Engineer: The target is putative esterase aq_1494 from Aquifex aeolicus: MPFIYRRRVQFYETDAQGIVHHSNYFRYFEEARGEFLRSKGFPYSKMRDMGLEVVLLNAYCEYKKPLFYDDVFEVHLNLEELSRFTFTFSYIVFKEDIAVAKANTKHCMVKNGKIVSIPKEVLEVLKD

The starting minibinder is: SIELDAEIAKDAKAAVQADSGELVLDVFRKYRGDEILVIAALLDAIQEKVDDFFAENGDEIPADEFAERFLKRVNDLLAQYNAEVAVANGN

A model of the two together, with the target as the first chain:
Amino acid sequence: MPFIYRRRVQFYETDAQGIVHHSNYFRYFEEARGEFLRSKGFPYSKMRDMGLEVVLLNAYCEYKKPLFYDDVFEVHLNLEELSRFTFTFSYIVFKEDIAVAKANTKHCMVKNGKIVSIPKEVLEVLKD
Amino acid sequence: SIELDAEIAKDAKAAVQADSGELVLDVFRKYRGDEILVIAALLDAIQEKVDDFFAENGDEIPADEFAERFLKRVNDLLAQYNAEVAVANGN
């Protein structure tokens, strides 16, 4: 049931040893979230048109094995927790069948500079 | 840190349980610089309080209405705290 985002490591994401710098994993997670929302017909641009912003409250990543330049990997995204105010995605990064990283990100939503309850429209997208 | 997150969660829960705006402001003041962590903890504490209240009172109580009241209060207190910080910084 996860949303799967498939990607190839680019040269500019790697260090001198050809290893993906740990900071780039959060960019992969952001890409996966964006594609998930787009696949549901609710891209970030639609949220911004409604005056909504997604705010990152916290993030965690555990790095188990490196990714190298030109590796193909998959980010398996799941909704881990959902409340009236916050939602948490979990991520497992696979190179073939091997989990190379695990992570989660927790979010809330803001409208007009104020924290808001997750709108029903967004709840429907997240639950679907 | 895990210990800091646990401390913030404990203090946020206590402030929300007490239904005290003064205690909410005190949590922001105590953890100045970690306001995002405070916000996350307050939102979790509100949801927990709403869930507990709904469990005790059944379907007769509009849980969404209570949740929105607490959220509005957090937003108002955050605005008050930010103004307080701005004055302290000479603005």

Analyst: All structures and binding outcomes here are computed predictions, not measurements.

Engineer: What happens to binding when the binder carries tyrosine in place of Ala67, a helix 4 residue resting against target Arg84?

Analyst: Binding probably deteriorates, so the starting sequence remains the working design. The tyrosine reaches target Phe85 as well as Arg84, while binder Gln47 trades a hydrogen bond to Arg84 for one to target Ser83. The large ring may crowd this target loop.

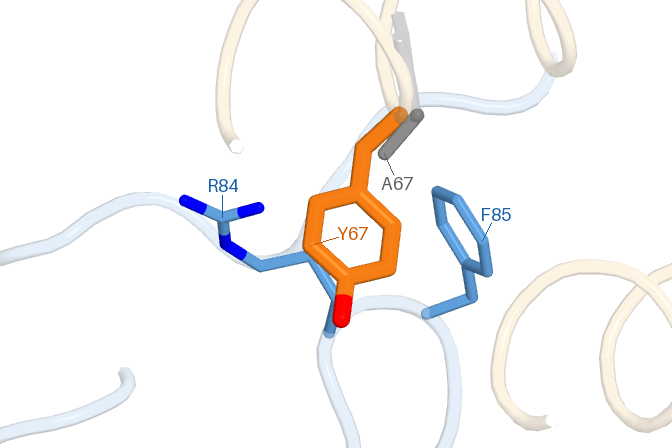
Tyrosine (orange) in place of binder Ala67 (gray), with target Arg84 and Phe85 (blue). Each close-up shows one of several predicted models, with close polar atoms joined by dashes; only those that persist from model to model count as bonds in the text.

Engineer: What's the likely effect of glutamate in place of both Ala63 and Ala88 in helix 4? Ala63 grazes target Arg84, and Ala88 makes no lasting contact.

Analyst: Likely no real change, and neither is kept. Neither glutamate engages the target, so the added charge apparently finds no partner. Binder Gln47 loses some contact with target Arg84 and Phe85 at no evident cost.

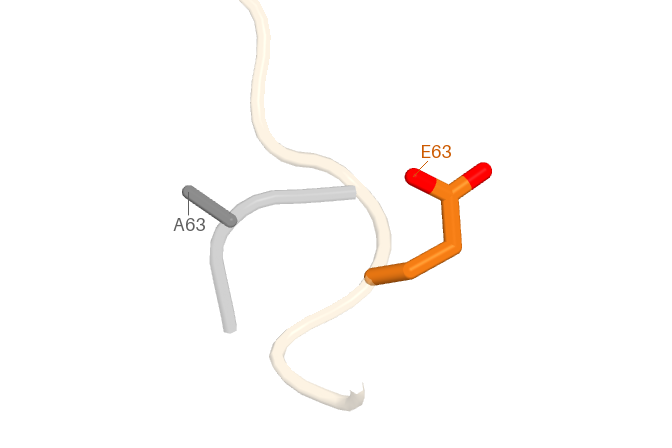
Glutamate in place of binder Ala63, with the old binder overlaid on the new pose.

Engineer: Is asparagine in place of Ile36, with glutamate in place of Asp59, deleterious? Ile36 in helix 3 lies against target Leu57, while Asp59 is in a loop with no regular target partner.

Analyst: No, it is predicted to be advantageous, and both enter the working design. Asn36 still meets Leu57. Binder Leu37, Ile39 and Ala40 gain contacts with target Asn58, Leu57 and Lys106, respectively, though binder Leu43 leaves target Cys108. Helix 3 may sit better on the target's strands, but neither substitution can take sole credit.

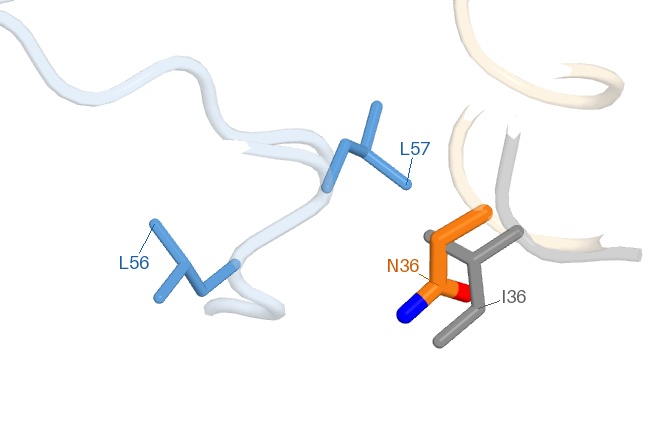
Asparagine in place of binder Ile36, with target Leu56 and Leu57.

Engineer: How would you classify glutamine in place of Asp44, tyrosine in place of Gln47 and isoleucine in place of Ala67? Asp44 forms a salt bridge with target Lys106. Gln47 touches target Ser83 and Phe85 and hydrogen-bonds to the backbone of Arg84, the residue Ala67 meets.

Analyst: Strongly affinity-reducing, by prediction, and the variant is dropped. No reliable bound arrangement emerges. Removing a charge pair while adding bulk beside the target loop could explain that.

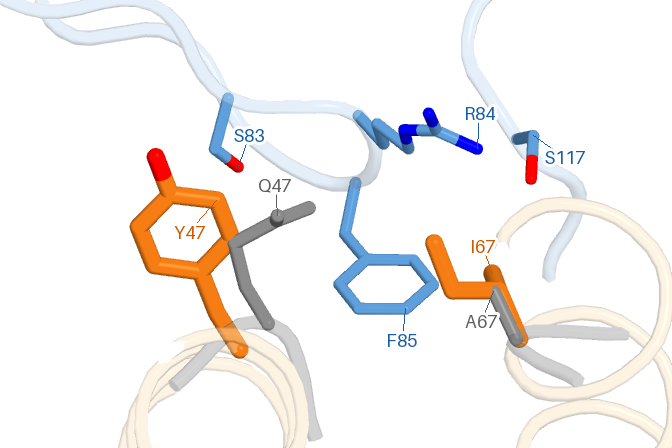
Tyrosine and isoleucine in place of binder Gln47 and Ala67, with target Ser83, Arg84, Phe85 and Ser117.

Engineer: Is lysine in place of Ile2, with arginine in place of Glu7, likely to be harmful? Neither helix 1 residue touches the target consistently.

Analyst: No, likely neutral, so the working design stands. The new side chains also stay free, which may be why. Binder Asp5 gains a hydrogen bond to target Tyr60, while binder Ala40 loses touch with target Lys106.

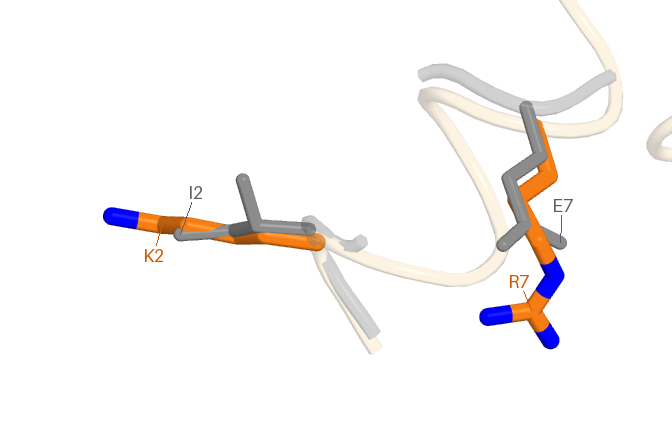
Lysine and arginine in place of binder Ile2 and Glu7.

Engineer: What happens with threonine in place of Asn36 and isoleucine in place of Ala67? The present residues contact target Leu57 and Arg84, respectively.

Analyst: Binding probably deteriorates, and both are discarded. Thr36 adds a hydrogen bond to the Leu57 backbone, and Ile67 reaches target Phe85. Arg84 switches its salt bridge from binder Asp64 to Asp51, and binder Glu68 and Leu71 lose target Ser117 and Ile115, respectively. As with tyrosine, bulk at position 67 may displace helix 4, although the threonine could contribute.

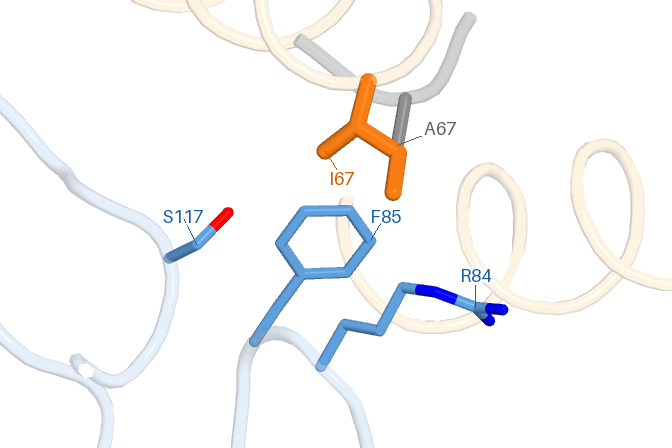
Isoleucine in place of binder Ala67, with target Arg84, Phe85 and Ser117.

Engineer: What's the likely effect of glutamine in place of Leu43 and aspartate in place of Ala63? Leu43 in helix 3 nestles among target Phe85, Thr86 and Ile115, whereas Ala63 only brushes Arg84.

Analyst: Likely a large loss in binding, so neither is kept. The binder cannot be placed with confidence. A polar amide probably suits that largely hydrophobic patch poorly, though the aspartate's share is unknown.

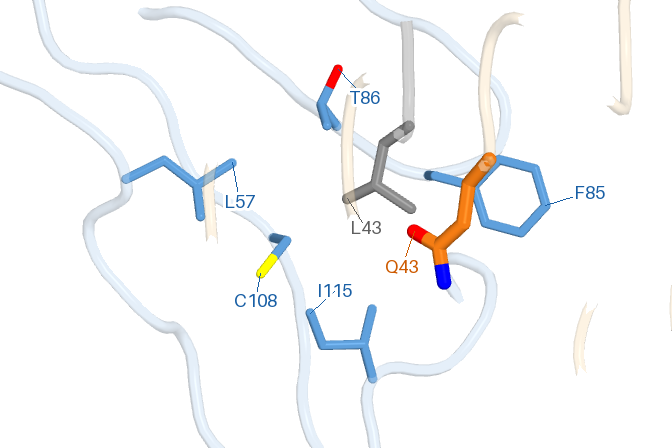
Glutamine in place of binder Leu43, with target Leu57, Phe85, Thr86, Cys108 and Ile115.

Engineer: Is arginine in place of Leu43, with leucine in place of Gln47, deleterious? Leu43 occupies that same patch, and Gln47 lies along target Ser83, Arg84 and Phe85.

Analyst: Yes, it is predicted to be severely deleterious, and the variant is dropped. Again there is no dependable complex to inspect. Burying a charge is costly, and losing Leu43 is common to this variant and the previous one, making it the leading suspect.

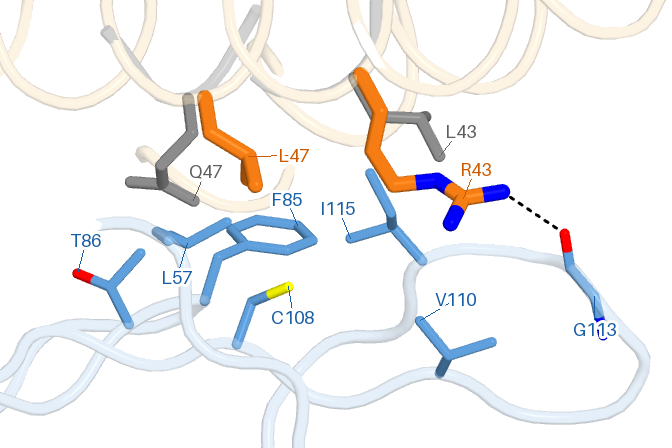
Arginine and leucine in place of binder Leu43 and Gln47, with the old binder overlaid on the new pose and target residues including Phe85, Thr86 and Ile115.

Engineer: How would you classify glutamate in place of Gln47, on that target loop, plus alanine in place of Gln80, which has no stable target contact from helix 4?

Analyst: Neutral in the predictions, so neither is adopted. Glu47 gives up target Phe85 and the backbone hydrogen bond but forms a salt bridge with target Arg84, as does binder Asp51. Binder Ala67 loses Arg84, and Ala80 stays uninvolved. The gains and losses may cancel.

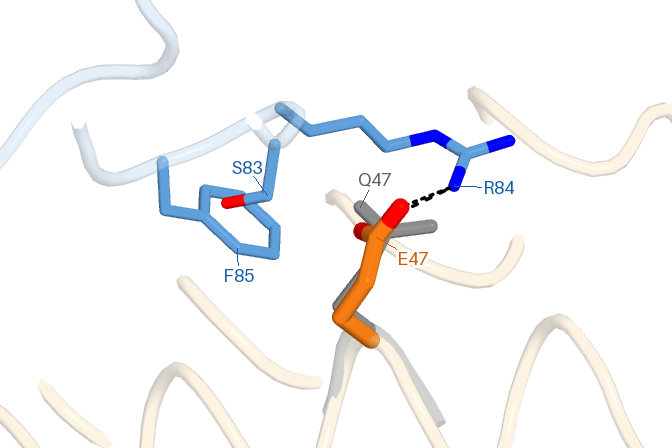
Glutamate in place of binder Gln47, with target Ser83, Arg84 and Phe85.

Engineer: Is valine in place of Gln47 likely to be harmful, given the glutamine's hydrogen bond to the target Arg84 backbone?

Analyst: No, likely neutral, and Gln47 stays. Valine cannot make that bond but still touches target Ser83 and Phe85, and a backbone hydrogen bond appears between binder Ala63 and Arg84. The glutamine's bond therefore seems dispensable.

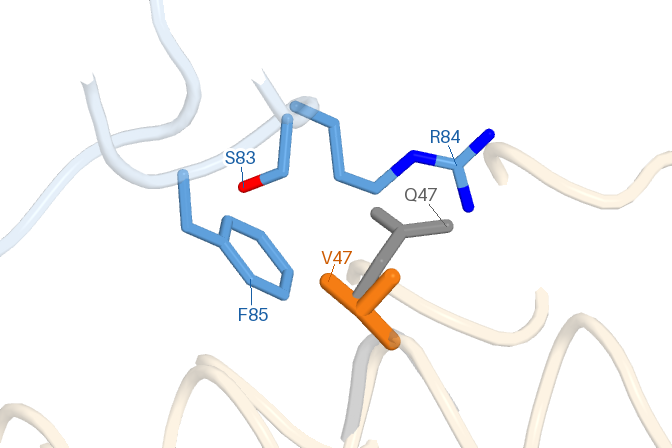
Valine in place of binder Gln47, with target Ser83, Arg84 and Phe85.

Engineer: What happens with isoleucine in place of Leu37 and tyrosine in place of Ala63? Leu37 in helix 3 leans on target Asn58, and Ala63 skims target Arg84.

Analyst: Binding probably deteriorates, so both are set aside. Ile37 loses Asn58 and only grazes target Leu57. Tyr63 settles against Arg84, whose backbone bond to binder Gln47 disappears. Branching near the backbone may fit position 37 poorly, or the tyrosine may disturb the loop.

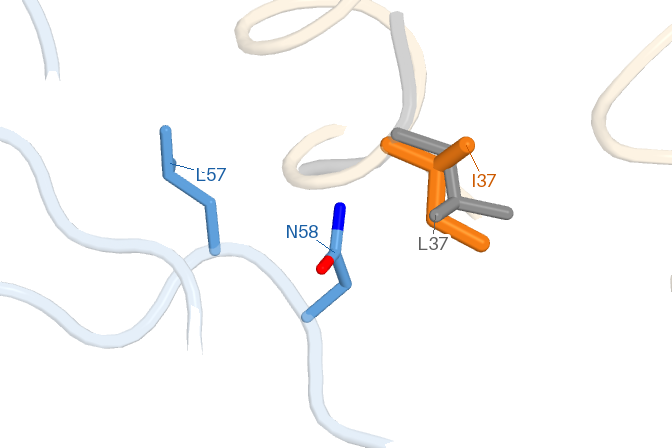
Isoleucine in place of binder Leu37, with target Leu57 and Asn58.

Engineer: What's the likely effect of tryptophan in place of Val50 and glutamine in place of Asp64? Val50 in helix 3 just reaches target Arg84, while Asp64 in helix 4 forms a salt bridge with it.

Analyst: Likely a loss in binding, and the working design is unchanged. Trp50 remains marginal despite its size, and Gln64 touches and hydrogen-bonds to Arg84. Binder Asp51 pairs with that arginine, and binder Asp5 bonds to target Tyr60. These may not make up for the lost Asp64 charge, or the tryptophan may be awkward to accommodate.

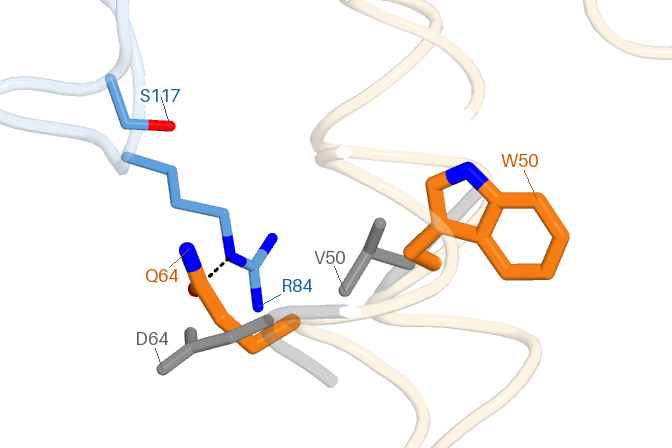
Tryptophan and glutamine in place of binder Val50 and Asp64, with target Arg84 and Ser117.

Engineer: Is it deleterious to put lysine in place of Ile2 and isoleucine in place of both Phe54 and Leu78? Ile2 and helix 3's Phe54 lack lasting target contacts, and Leu78 in helix 4 brushes target Ile115.

Analyst: No, it is predicted to be slightly advantageous, and all three join the working design. Lys2 stays free, Ile54 grazes target Arg84, and Ile78 still brushes Ile115. Binder Ala67 loses its Arg84 contact. These contacts do not explain the gain.

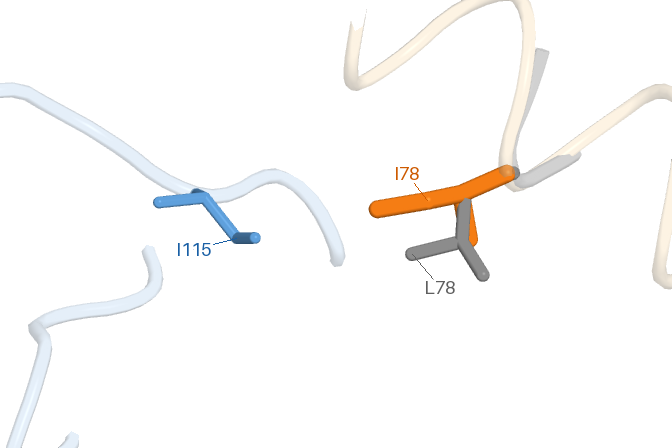
Isoleucine in place of binder Leu78, with target Ile115.

Engineer: How would you classify glycine in place of both Ala40 and Glu60? Ala40 in helix 3 sits against target Leu57 and Lys106, and Glu60 in the binder loop lightly touches target Arg84.

Analyst: Slightly affinity-enhancing, as modelled, and both are carried forward. Gly40 only skims its neighbours, and Gly60 has no regular target partner. Binder Leu43 regains target Cys108, and binder Ala67 regains Arg84. Trimming side chains may let the helices settle, though the two effects cannot be separated.

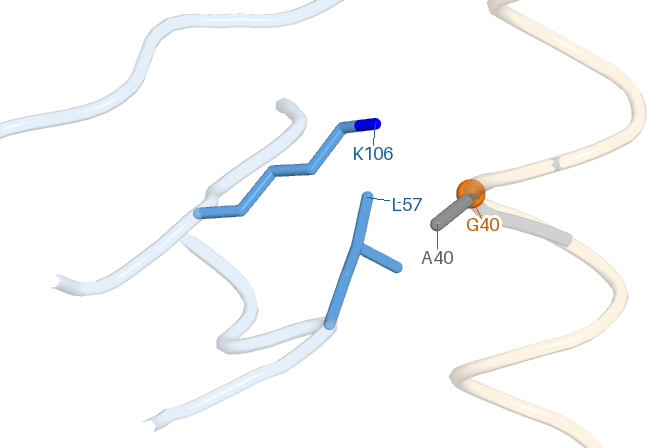
Glycine in place of binder Ala40, with target Leu57 and Lys106.

Engineer: Is it likely harmful to put tryptophan in place of Gln47, tyrosine in place of Glu68 and leucine in place of Asn75? Gln47 meets target Ser83 and the Arg84 backbone. From helix 4, Glu68 hydrogen-bonds to target Ser117, while Asn75 touches target Lys114 and Ile115 and bonds to the latter's backbone.

Analyst: Yes, likely very harmful, and none is kept. The binder's placement becomes uncertain. Leucine's side chain cannot replace the asparagine's hydrogen bond, and the aromatic rings may not fit, but the blame cannot be apportioned.

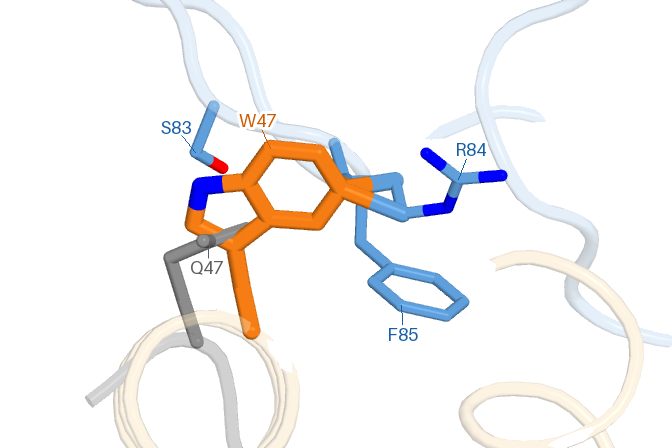
Tryptophan in place of binder Gln47, with target Ser83, Arg84 and Phe85.

Engineer: What happens with serine in place of Lys72, a helix 4 residue with no persistent target contact?

Analyst: Binding probably stays level, and Lys72 remains. Serine does not engage the target either, suggesting that this position contributes little.

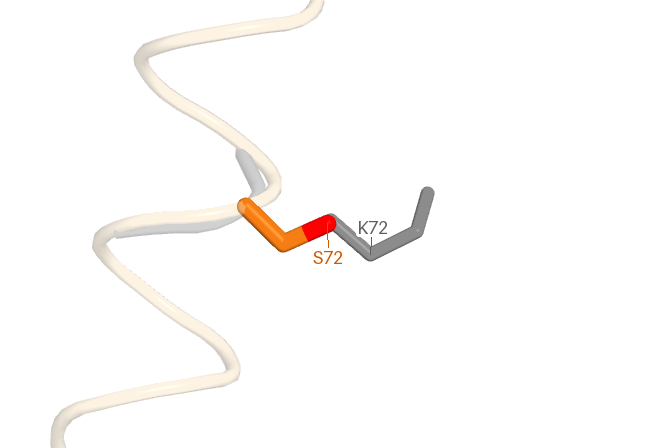
Serine in place of binder Lys72.

Engineer: What's the likely effect of leucine in place of Phe70, also in helix 4 and without a target partner?

Analyst: Likely a slight gain in binding, and it enters the working design. Leucine makes no lasting target contact, so the interface offers no explanation. A better fit within the binder is possible.

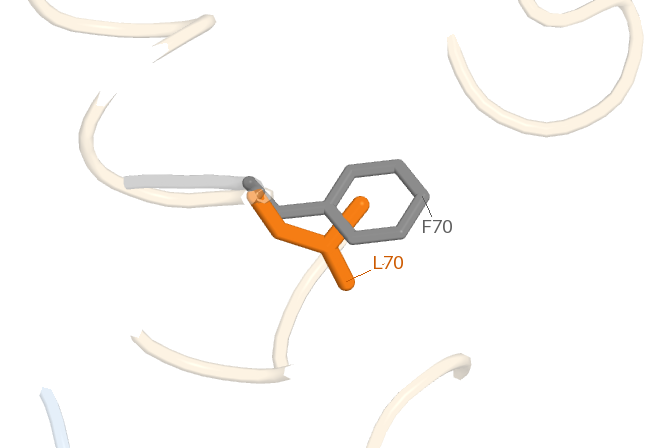
Leucine in place of binder Phe70.

Engineer: Is alanine in place of Ile46 deleterious? That helix 3 residue rests on target Phe85.

Analyst: No, it is predicted to be neutral, and Ile46 stays. Alanine still touches Phe85, and binder Val50 joins it, perhaps compensating. Binder Leu71 gains target Ser117, while binder Leu43 loses target Cys108.

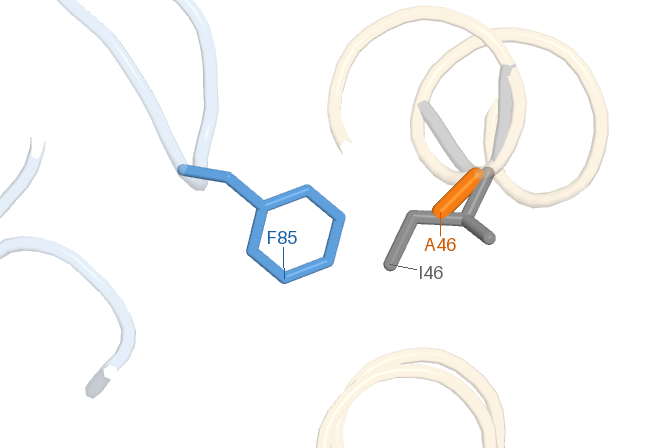
Alanine in place of binder Ile46, with target Phe85.

Engineer: Which design is best overall?

Analyst: The one carrying Lys2, Asn36, Gly40, Ile54, Glu59, Gly60, Leu70 and Ile78. It is predicted to bind far better than the start, with a confidently modelled interface: SKELDAEIAKDAKAAVQADSGELVLDVFRKYRGDENLVIGALLDAIQEKVDDFIAENGEGIPADEFAERLLKRVNDLIAQYNAEVAVANGN

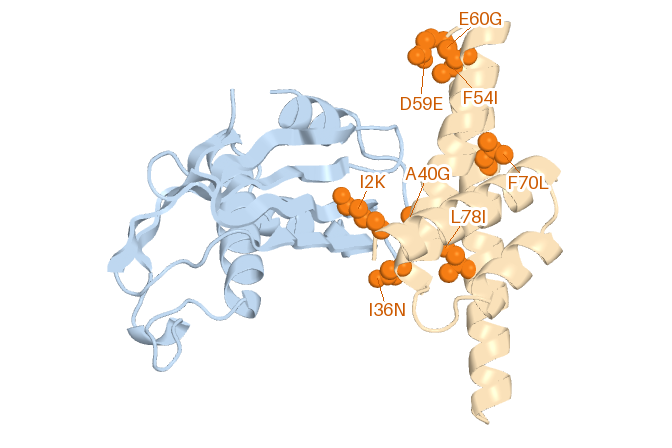
The final complex, with the target pale blue, the binder pale orange and side chains that differ from the start as orange spheres.

Engineer: What does this target want from a binder?

Analyst: The predictions favor a hydrophobic centre, with binder Leu43 and Leu71 against target Phe85 and Ile115. Around it, they favor acidic side chains facing the target's basic ones: Asp44 at Lys106, and Glu59 and Asp64 at Arg84. Binder Asn36 and Asn75 offer amides to the backbones of target Leu56 and Ile115, binder Glu68 bonds to target Ser117, and binder Leu37 and Ile39 cover target Asn58 and Leu57.

Small residues appear to suit binder positions 40 and 67, while 46 tolerates alanine and 47 tolerates valine or glutamate. The predictions disfavor bulk at 67. On the evidence of combined substitutions only, they also argue against polar or charged residues at 43, aromatic rings at 47, and giving up Asp44, Asp64 or Asn75.